A binding site made mostly of helices, with charged, polar and aliphatic side chains lying close together, poses a mixed chemical problem. A binder has to cover nonpolar surface while offering a partner to each polar group that it takes out of water. Here the site belonged to the CATRA-Associated Small Protein domain-containing protein from Frankia, and the binder was an 84-residue minibinder. All structures and changes in binding were computed, by scoring predicted interfaces, and none was measured.

The target sequence, possibly one domain of the protein: MHFGGGMIDEQIREEALDVLHSALDWETTPGIWSRVSRTLQSLQLAVDAEDSGAVKELTRVLEDLRLDSGRGNDAGKDSGTKATGVVRERLTDTIHKLGK

The starting binder: SNLSSLSIEEIVDQAWDRFVEILKELLKKRKEEGGGKPVTVSVTFIDQNGEERTVTMRVPPNAKRSYPAELPKFERIVEKLLSQ

In silico complex, binder last:
């Protein structure tokens, strides 16, 4: 066992955590939240597999979903909500999983 | 059973959940035994038109490096099929 959790590249882990923490403040549509929720599930599996490349790629997928959440579009910002229920719980679980 | 009235998101979620379960099983097996053979995974679901669709994906032999990265590809394939 090497430093517990040292199997994922530290910079990749930090980048993922940055995006995940920002996602707590995203406001978007239920359709986008569904896609976020699925991506978070994938990310948890990537952490379980200790697959830094997958973590990096899935972080990029989340960043793409942030762009779809209306950061560059006023309509998306007004019509969206923050993560709730199961999606918010999955988001926080993923943050804790990566922080270990 | 066959709910042709499901929304696109519900159909994607259903197909996704089945694929994730298969990948979790593969990851559990690899964690216990270290490594594995390439596996072809097929997921069958009913689309919004009531037609049976199948998505087939090859899971690489060293899934530790690739399993979760295949999930977004699966999602896009399903979404593309449903947009027809």

Two binder helices and a loop met the target. On the first helix, Glu9 and Asp13 formed salt bridges with target Arg38, while Val12 and Trp16 lay against it. Binder Trp16 also hydrogen-bonded to target Gln41, which binder Val20 touched, and binder Lys24 and Leu27 covered target Leu45. In the loop, the backbone of Ser66 hydrogen-bonded to target Asp51. On the second helix, Pro68 rested on target Leu45 and Ala46, Leu71 on target Ser42, and Pro72 on target Leu58 and Val61, while Glu75 and Glu79 paired with target Arg38.

The first design combined E9A, D13N and D17T, and it was predicted to bind more weakly than the starting binder. The substitutions removed three carboxylates from the first helix, two of which had paired with target Arg38 while the third grazed target Gln41. Lost charge complementarity was a plausible cause, but the variant could not be placed reliably on the target, so its contacts were unknown. The starting binder was kept.

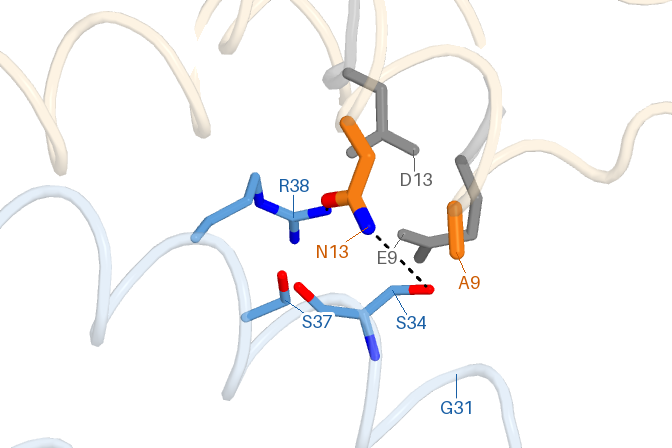
The D13N and E9A substitutions near target Gly31, Ser34, Ser37 and Arg38, with old side chains in gray, new ones in orange and target residues in blue. These views use one predicted model apiece and draw its polar contacts as dashes; the text goes by what most predictions agree on, which may be fewer bonds.

With E9D, W16F, T54S and P68V, the modelled interaction got much stronger. Binder Val68 kept the proline's contacts with target Leu45 and Ala46 and also reached Ala54 and Leu58, an aliphatic patch well suited to a branched hydrocarbon. Binder Phe16 lay against target Arg38 and Gln41 without the tryptophan's hydrogen bond. The shorter binder Asp9 only brushed Arg38, and binder position 54 had no lasting contact before or after.

Elsewhere, binder Asp13 gained a hydrogen bond to target Ser34, binder Lys24 and Leu27 left target Leu45, and Leu27 settled on target Asp48 and Ala49. Wider nonpolar coverage may have helped, although no substitution was isolated. All four were carried forward in the best design so far.

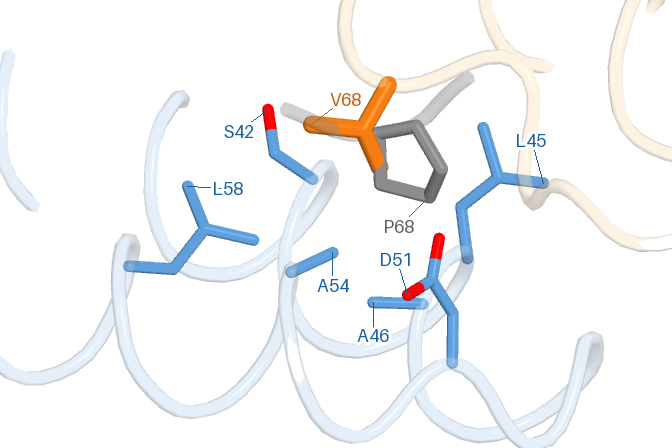
The P68V substitution among target Ser42, Leu45, Ala46, Asp51, Ala54 and Leu58.

Predicted binding was much weaker after L23Q, L27A, R65Q and L71V, and they were discarded. Binder Gln23 only skimmed target Leu45, where leucine had packed, and binder Ala27 lost target Asp48 and Ala49. Binder Gln65 gave up the arginine's faint contacts, and Val71 made only glancing ones in place of the packing on target Ser42. The binder shifted, losing hydrogen bonds to target Ser34, Asp51 and the backbone of Asp48. Replacing three interface leucines at once probably cost more than new packing elsewhere could repay.

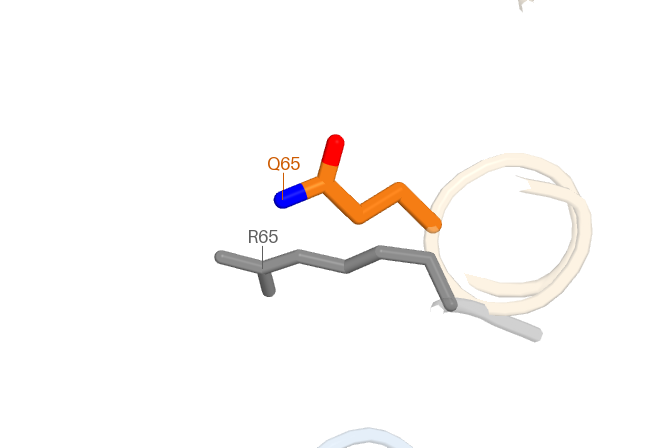
The R65Q substitution, with the old binder laid onto the new pose and no target residue near enough to draw.

A design carrying L23F, L27R, S66R and Y67R was far inferior by the score to the best design so far. The original residues had faced the target from Leu45 to Asp51, with binder Ser66 hydrogen-bonding to that aspartate. Arginines might seem a good match for target Asp48 and Asp51, but a charge helps only if its side chain fits. No dependable pose emerged, so crowding or repulsion among the new arginines remained conjecture.

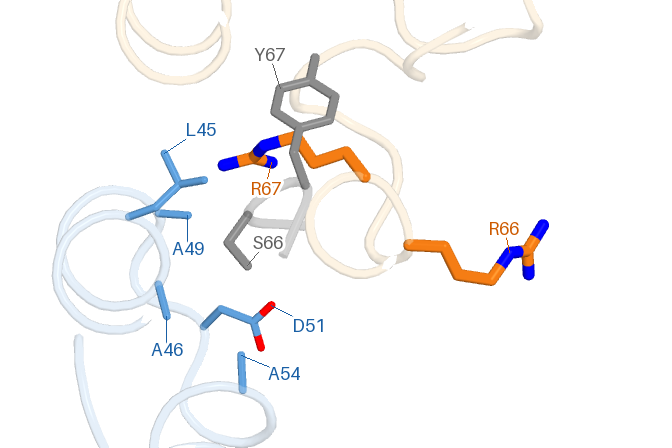
The S66R and Y67R substitutions, laid onto the earlier design's pose, beside target Leu45, Ala46, Ala49, Asp51 and Ala54.

The single substitution V12L left predicted binding about the same. Binder Leu12 lay against target Arg38 as valine had, while binder Val68 lost its contact with target Leu45. The extra carbon found no new partner, and valine was retained.

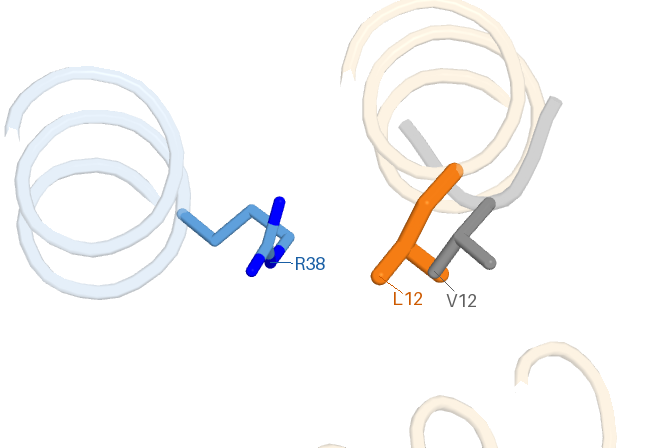
The V12L substitution beside target Arg38.

V20L made the modelled interaction weaker and was not kept. Binder Leu20 reached target Leu45 as well as Gln41, and binder Lys24 also gained contact with Leu45. However, binder Leu23 lost that residue, and the hydrogen bonds from binder Asp13 to target Ser34 and from binder Asp17 to target Gln41 disappeared. The larger side chain seemed to gain its contact at the expense of others along the helix.

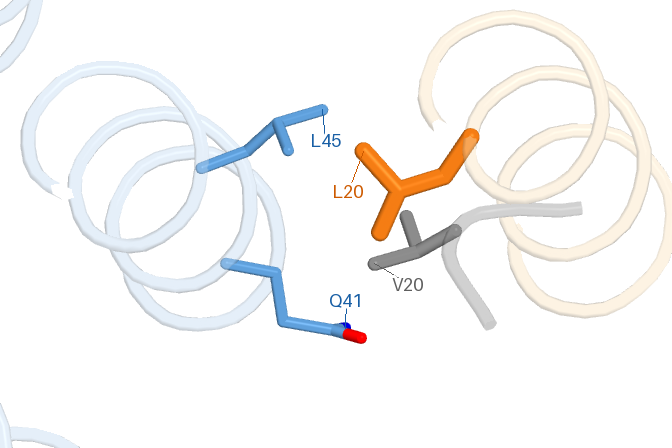
The V20L substitution with target Gln41 and Leu45.

The L23Y design was predicted to bind much more weakly than the best design so far. Binder Tyr23 hardly met target Leu45, which binder Lys24 picked up. Farther along the helix, Leu27 came away from target Asp48 and Ala49, and Lys31 lost its hydrogen bond to the backbone of target Asp48. These losses suggested that the bulky, rigid ring kept this end of the helix from seating properly.

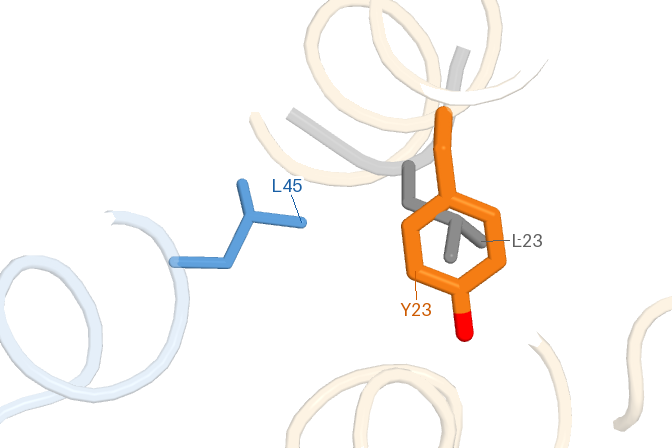
The L23Y substitution next to target Leu45.

The P72M design was predicted to bind more tightly, and it became the best design so far. Binder Pro72 had by this stage no persistent target contact, whereas methionine lightly touched target Glu57. Binder Asp9 gained packing on target Ser34 and binder Glu79 a salt bridge with target Arg38, although binder Val68 lost target Leu45. Proline lacks a backbone amide hydrogen and constrains a helix, so its removal may have let the second helix settle more favorably.

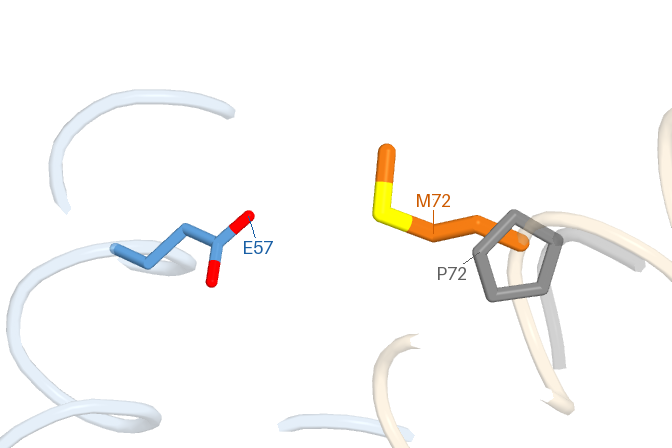
The P72M substitution near target Glu57.

With L71D, predicted binding was much weaker, and leucine stayed. Binder Leu71 had packed against target Ser42 and Leu45. Aspartate exchanged this for a hydrogen bond to the serine, while binder Val20 gained contact with Leu45. Taking a carboxylate out of water is costly, and one bond to a neutral hydroxyl probably could not cover both that cost and the lost packing.

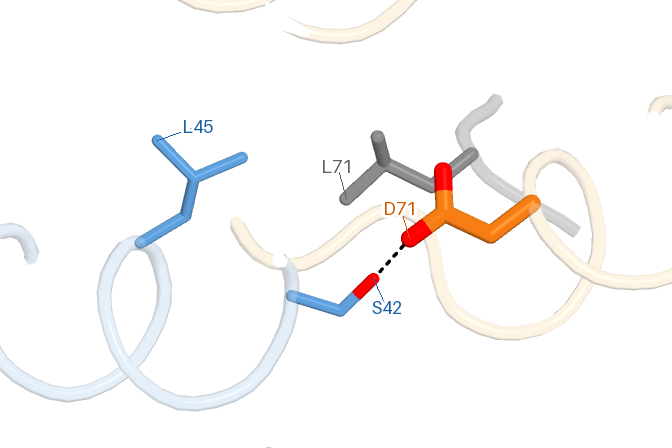
The L71D substitution with target Ser42 and Leu45.

Together, D13N, F16L, L27F and E75Y gave a design far inferior by the score to the best design so far. Binder Asp13 and Glu75 had formed salt bridges with target Arg38, and binder Phe16 had lain against it, while Leu27 made only light contacts elsewhere. The new complex was too uncertain to interpret, but removing two charges and a ring from around one arginine was a likely contributor.

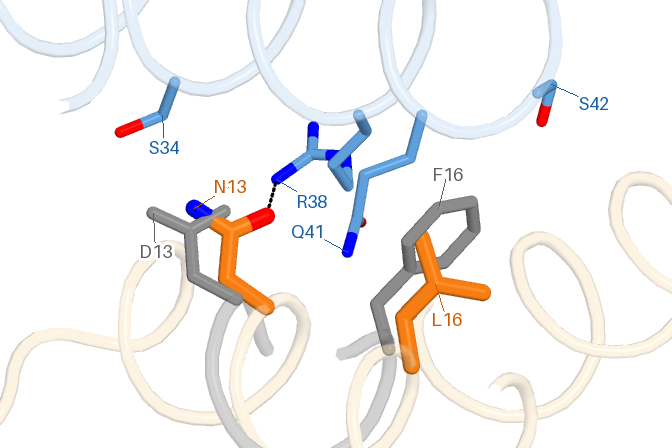
The D13N and F16L substitutions near target Ser34, Arg38, Gln41 and Ser42.

The modelled interaction also got much weaker with D13Q, F16E, K31N and L71E, and none was kept. The changes removed the charge of binder Asp13, replaced the lysine that bonded to the backbone of target Asp48, and put carboxylates at two packing positions. No reliable placement was found. The result suggested that adding acids was no substitute for nonpolar packing, even near an arginine.

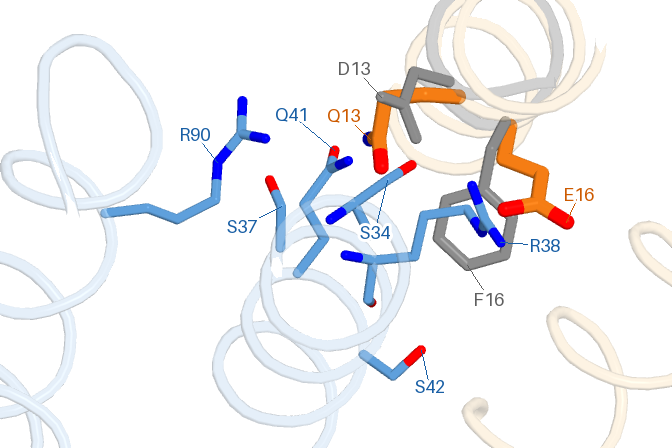
The D13Q and F16E substitutions, laid onto the earlier design's pose, with target Ser34, Ser37, Arg38, Gln41, Ser42 and Arg90.

A design with L23I, N62S and K73E was superior by the score and became the best design so far. Binder Ile23 touched target Leu45 more lightly than leucine had, and binder positions 62 and 73 had no stable target contact in either form. The contacts did not explain the gain.

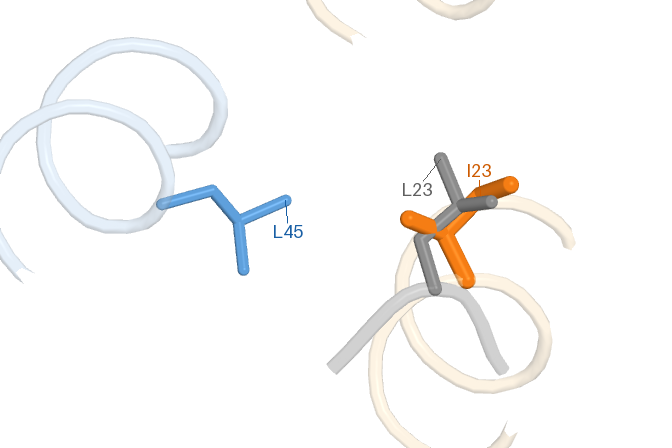
The L23I substitution next to target Leu45.

After D9E, F16P, M72K and E75L, the binder was predicted to bind much more weakly, and the set was dropped. Binder Asp9 had rested on target Ser34 and binder Met72 on target Glu57, while Phe16 and Glu75 both engaged target Arg38. A lysine might have paired with Glu57, but there was no trustworthy pose to show it. Proline within the first helix and the loss of an acidic partner for Arg38 were both plausible liabilities.

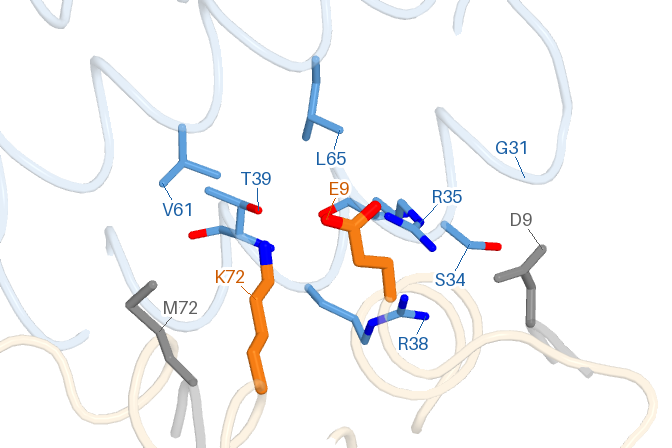
The M72K and D9E substitutions, laid onto the earlier design's pose, with target Gly31, Ser34, Arg35, Arg38, Thr39, Val61 and Leu65.

F16A alone made predicted binding much weaker, so phenylalanine was retained. Its ring had covered target Arg38 and Gln41, whereas alanine scarcely reached Gln41. Binder Asp13 also lost both its hydrogen bond to target Ser34 and its salt bridge with Arg38, and binder Lys24 left target Leu45. The ring thus appeared both to supply packing and to support the neighboring polar contacts.

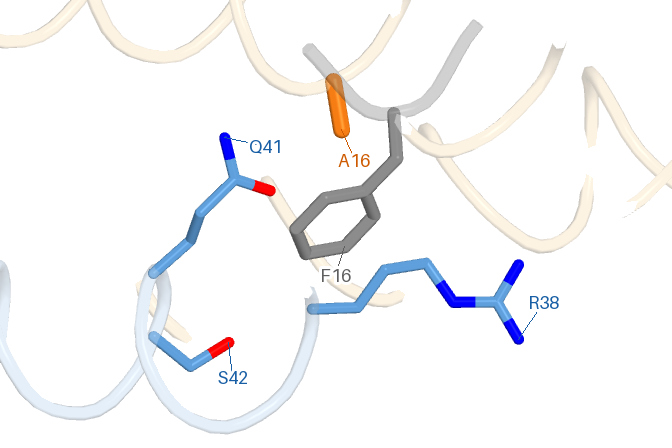
The F16A substitution with target Arg38, Gln41 and Ser42.

The combination of V12A, D13E, K24M and L27F was far inferior by the score to the best design so far. Binder Ala12 kept little of valine's contact with target Arg38. Binder Glu13 formed salt bridges with target Arg38 and Arg90 but lacked the hydrogen bond to Ser34. Binder Met24 still lay on target Leu45, and binder Phe27 reached target Ala49. The losses at positions 12 and 13 may have outweighed the new contacts, though the four effects could not be separated.

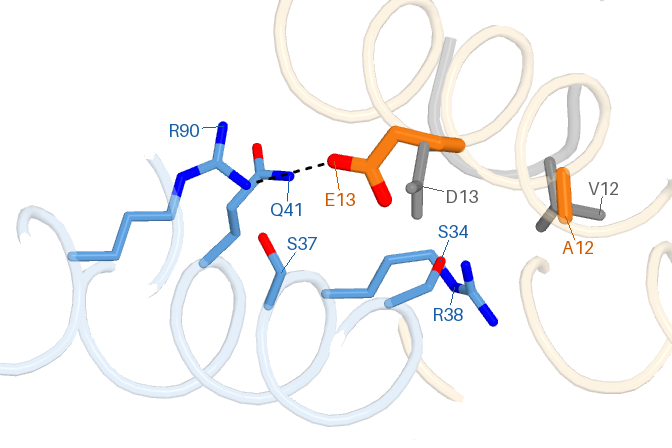
The D13E and V12A substitutions near target Ser34, Ser37, Arg38, Gln41 and Arg90.

V12L was tried again, now on the updated binder, and the modelled interaction was essentially unchanged. Either side chain packed against target Arg38, although binder Glu79 lost its salt bridge to that arginine in the leucine variant. Valine again stayed.

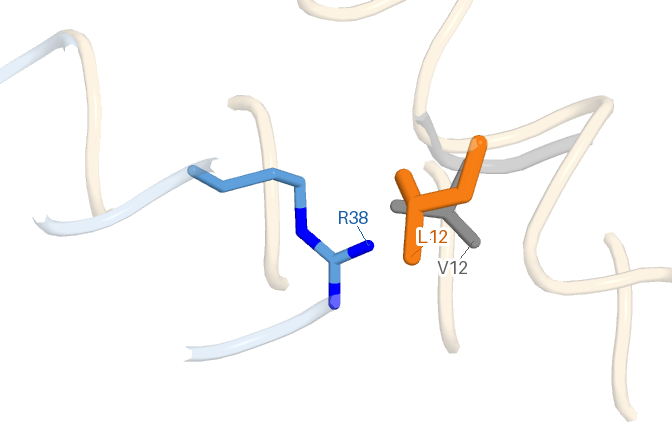
The V12L substitution alongside target Arg38.

The best design overall carried E9D, W16F, L23I, T54S, N62S, P68V, P72M and K73E. It was predicted to bind much more tightly than the starting binder, and its interface was modelled with confidence.

Its sequence: SNLSSLSIDEIVDQAFDRFVEIIKELLKKRKEEGGGKPVTVSVTFIDQNGEERSVTMRVPPSAKRSYVAELMEFERIVEKLLSQ

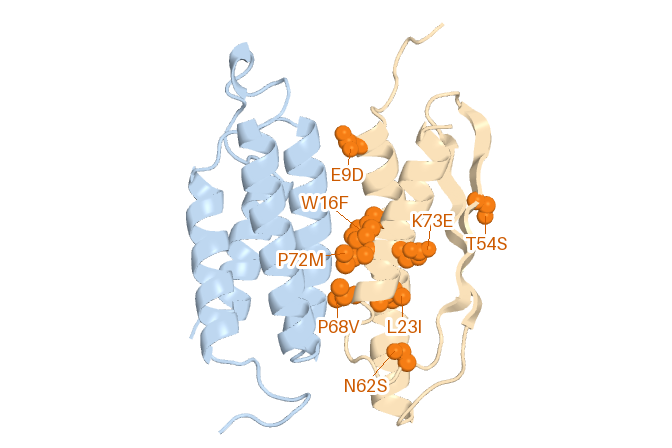
The whole final complex, with the target in pale blue, the binder in pale orange and side chains that differ from the start as orange spheres.

The predictions favored a binder that surrounded target Arg38 with both charge and nonpolar surface: acids at binder positions 13, 75 and 79, valine or leucine at 12, and phenylalanine at 16. In the final design, binder Glu79 also paired with target Arg35. Hydrogen bonds ran from binder Asp13, Asp17, Arg65 and Ser66 to target Ser34, Gln41, the Ala49 backbone and Asp51, respectively. Elsewhere the predictions favored nonpolar side chains of moderate size, with binder Val20 on target Gln41, Val68 on target Ala54 and Leu58, Leu71 on target Ser42, and Met72, in preference to proline, on target Glu57.

The clearest things to avoid, each predicted to weaken binding on its own, were alanine at binder position 16, leucine at 20, tyrosine at 23 and aspartate at 71. Removing the acids around target Arg38 was also disfavored, though that evidence came only from combined substitutions. An added contact was a poor guide whenever it displaced packing or hydrogen bonds already in place.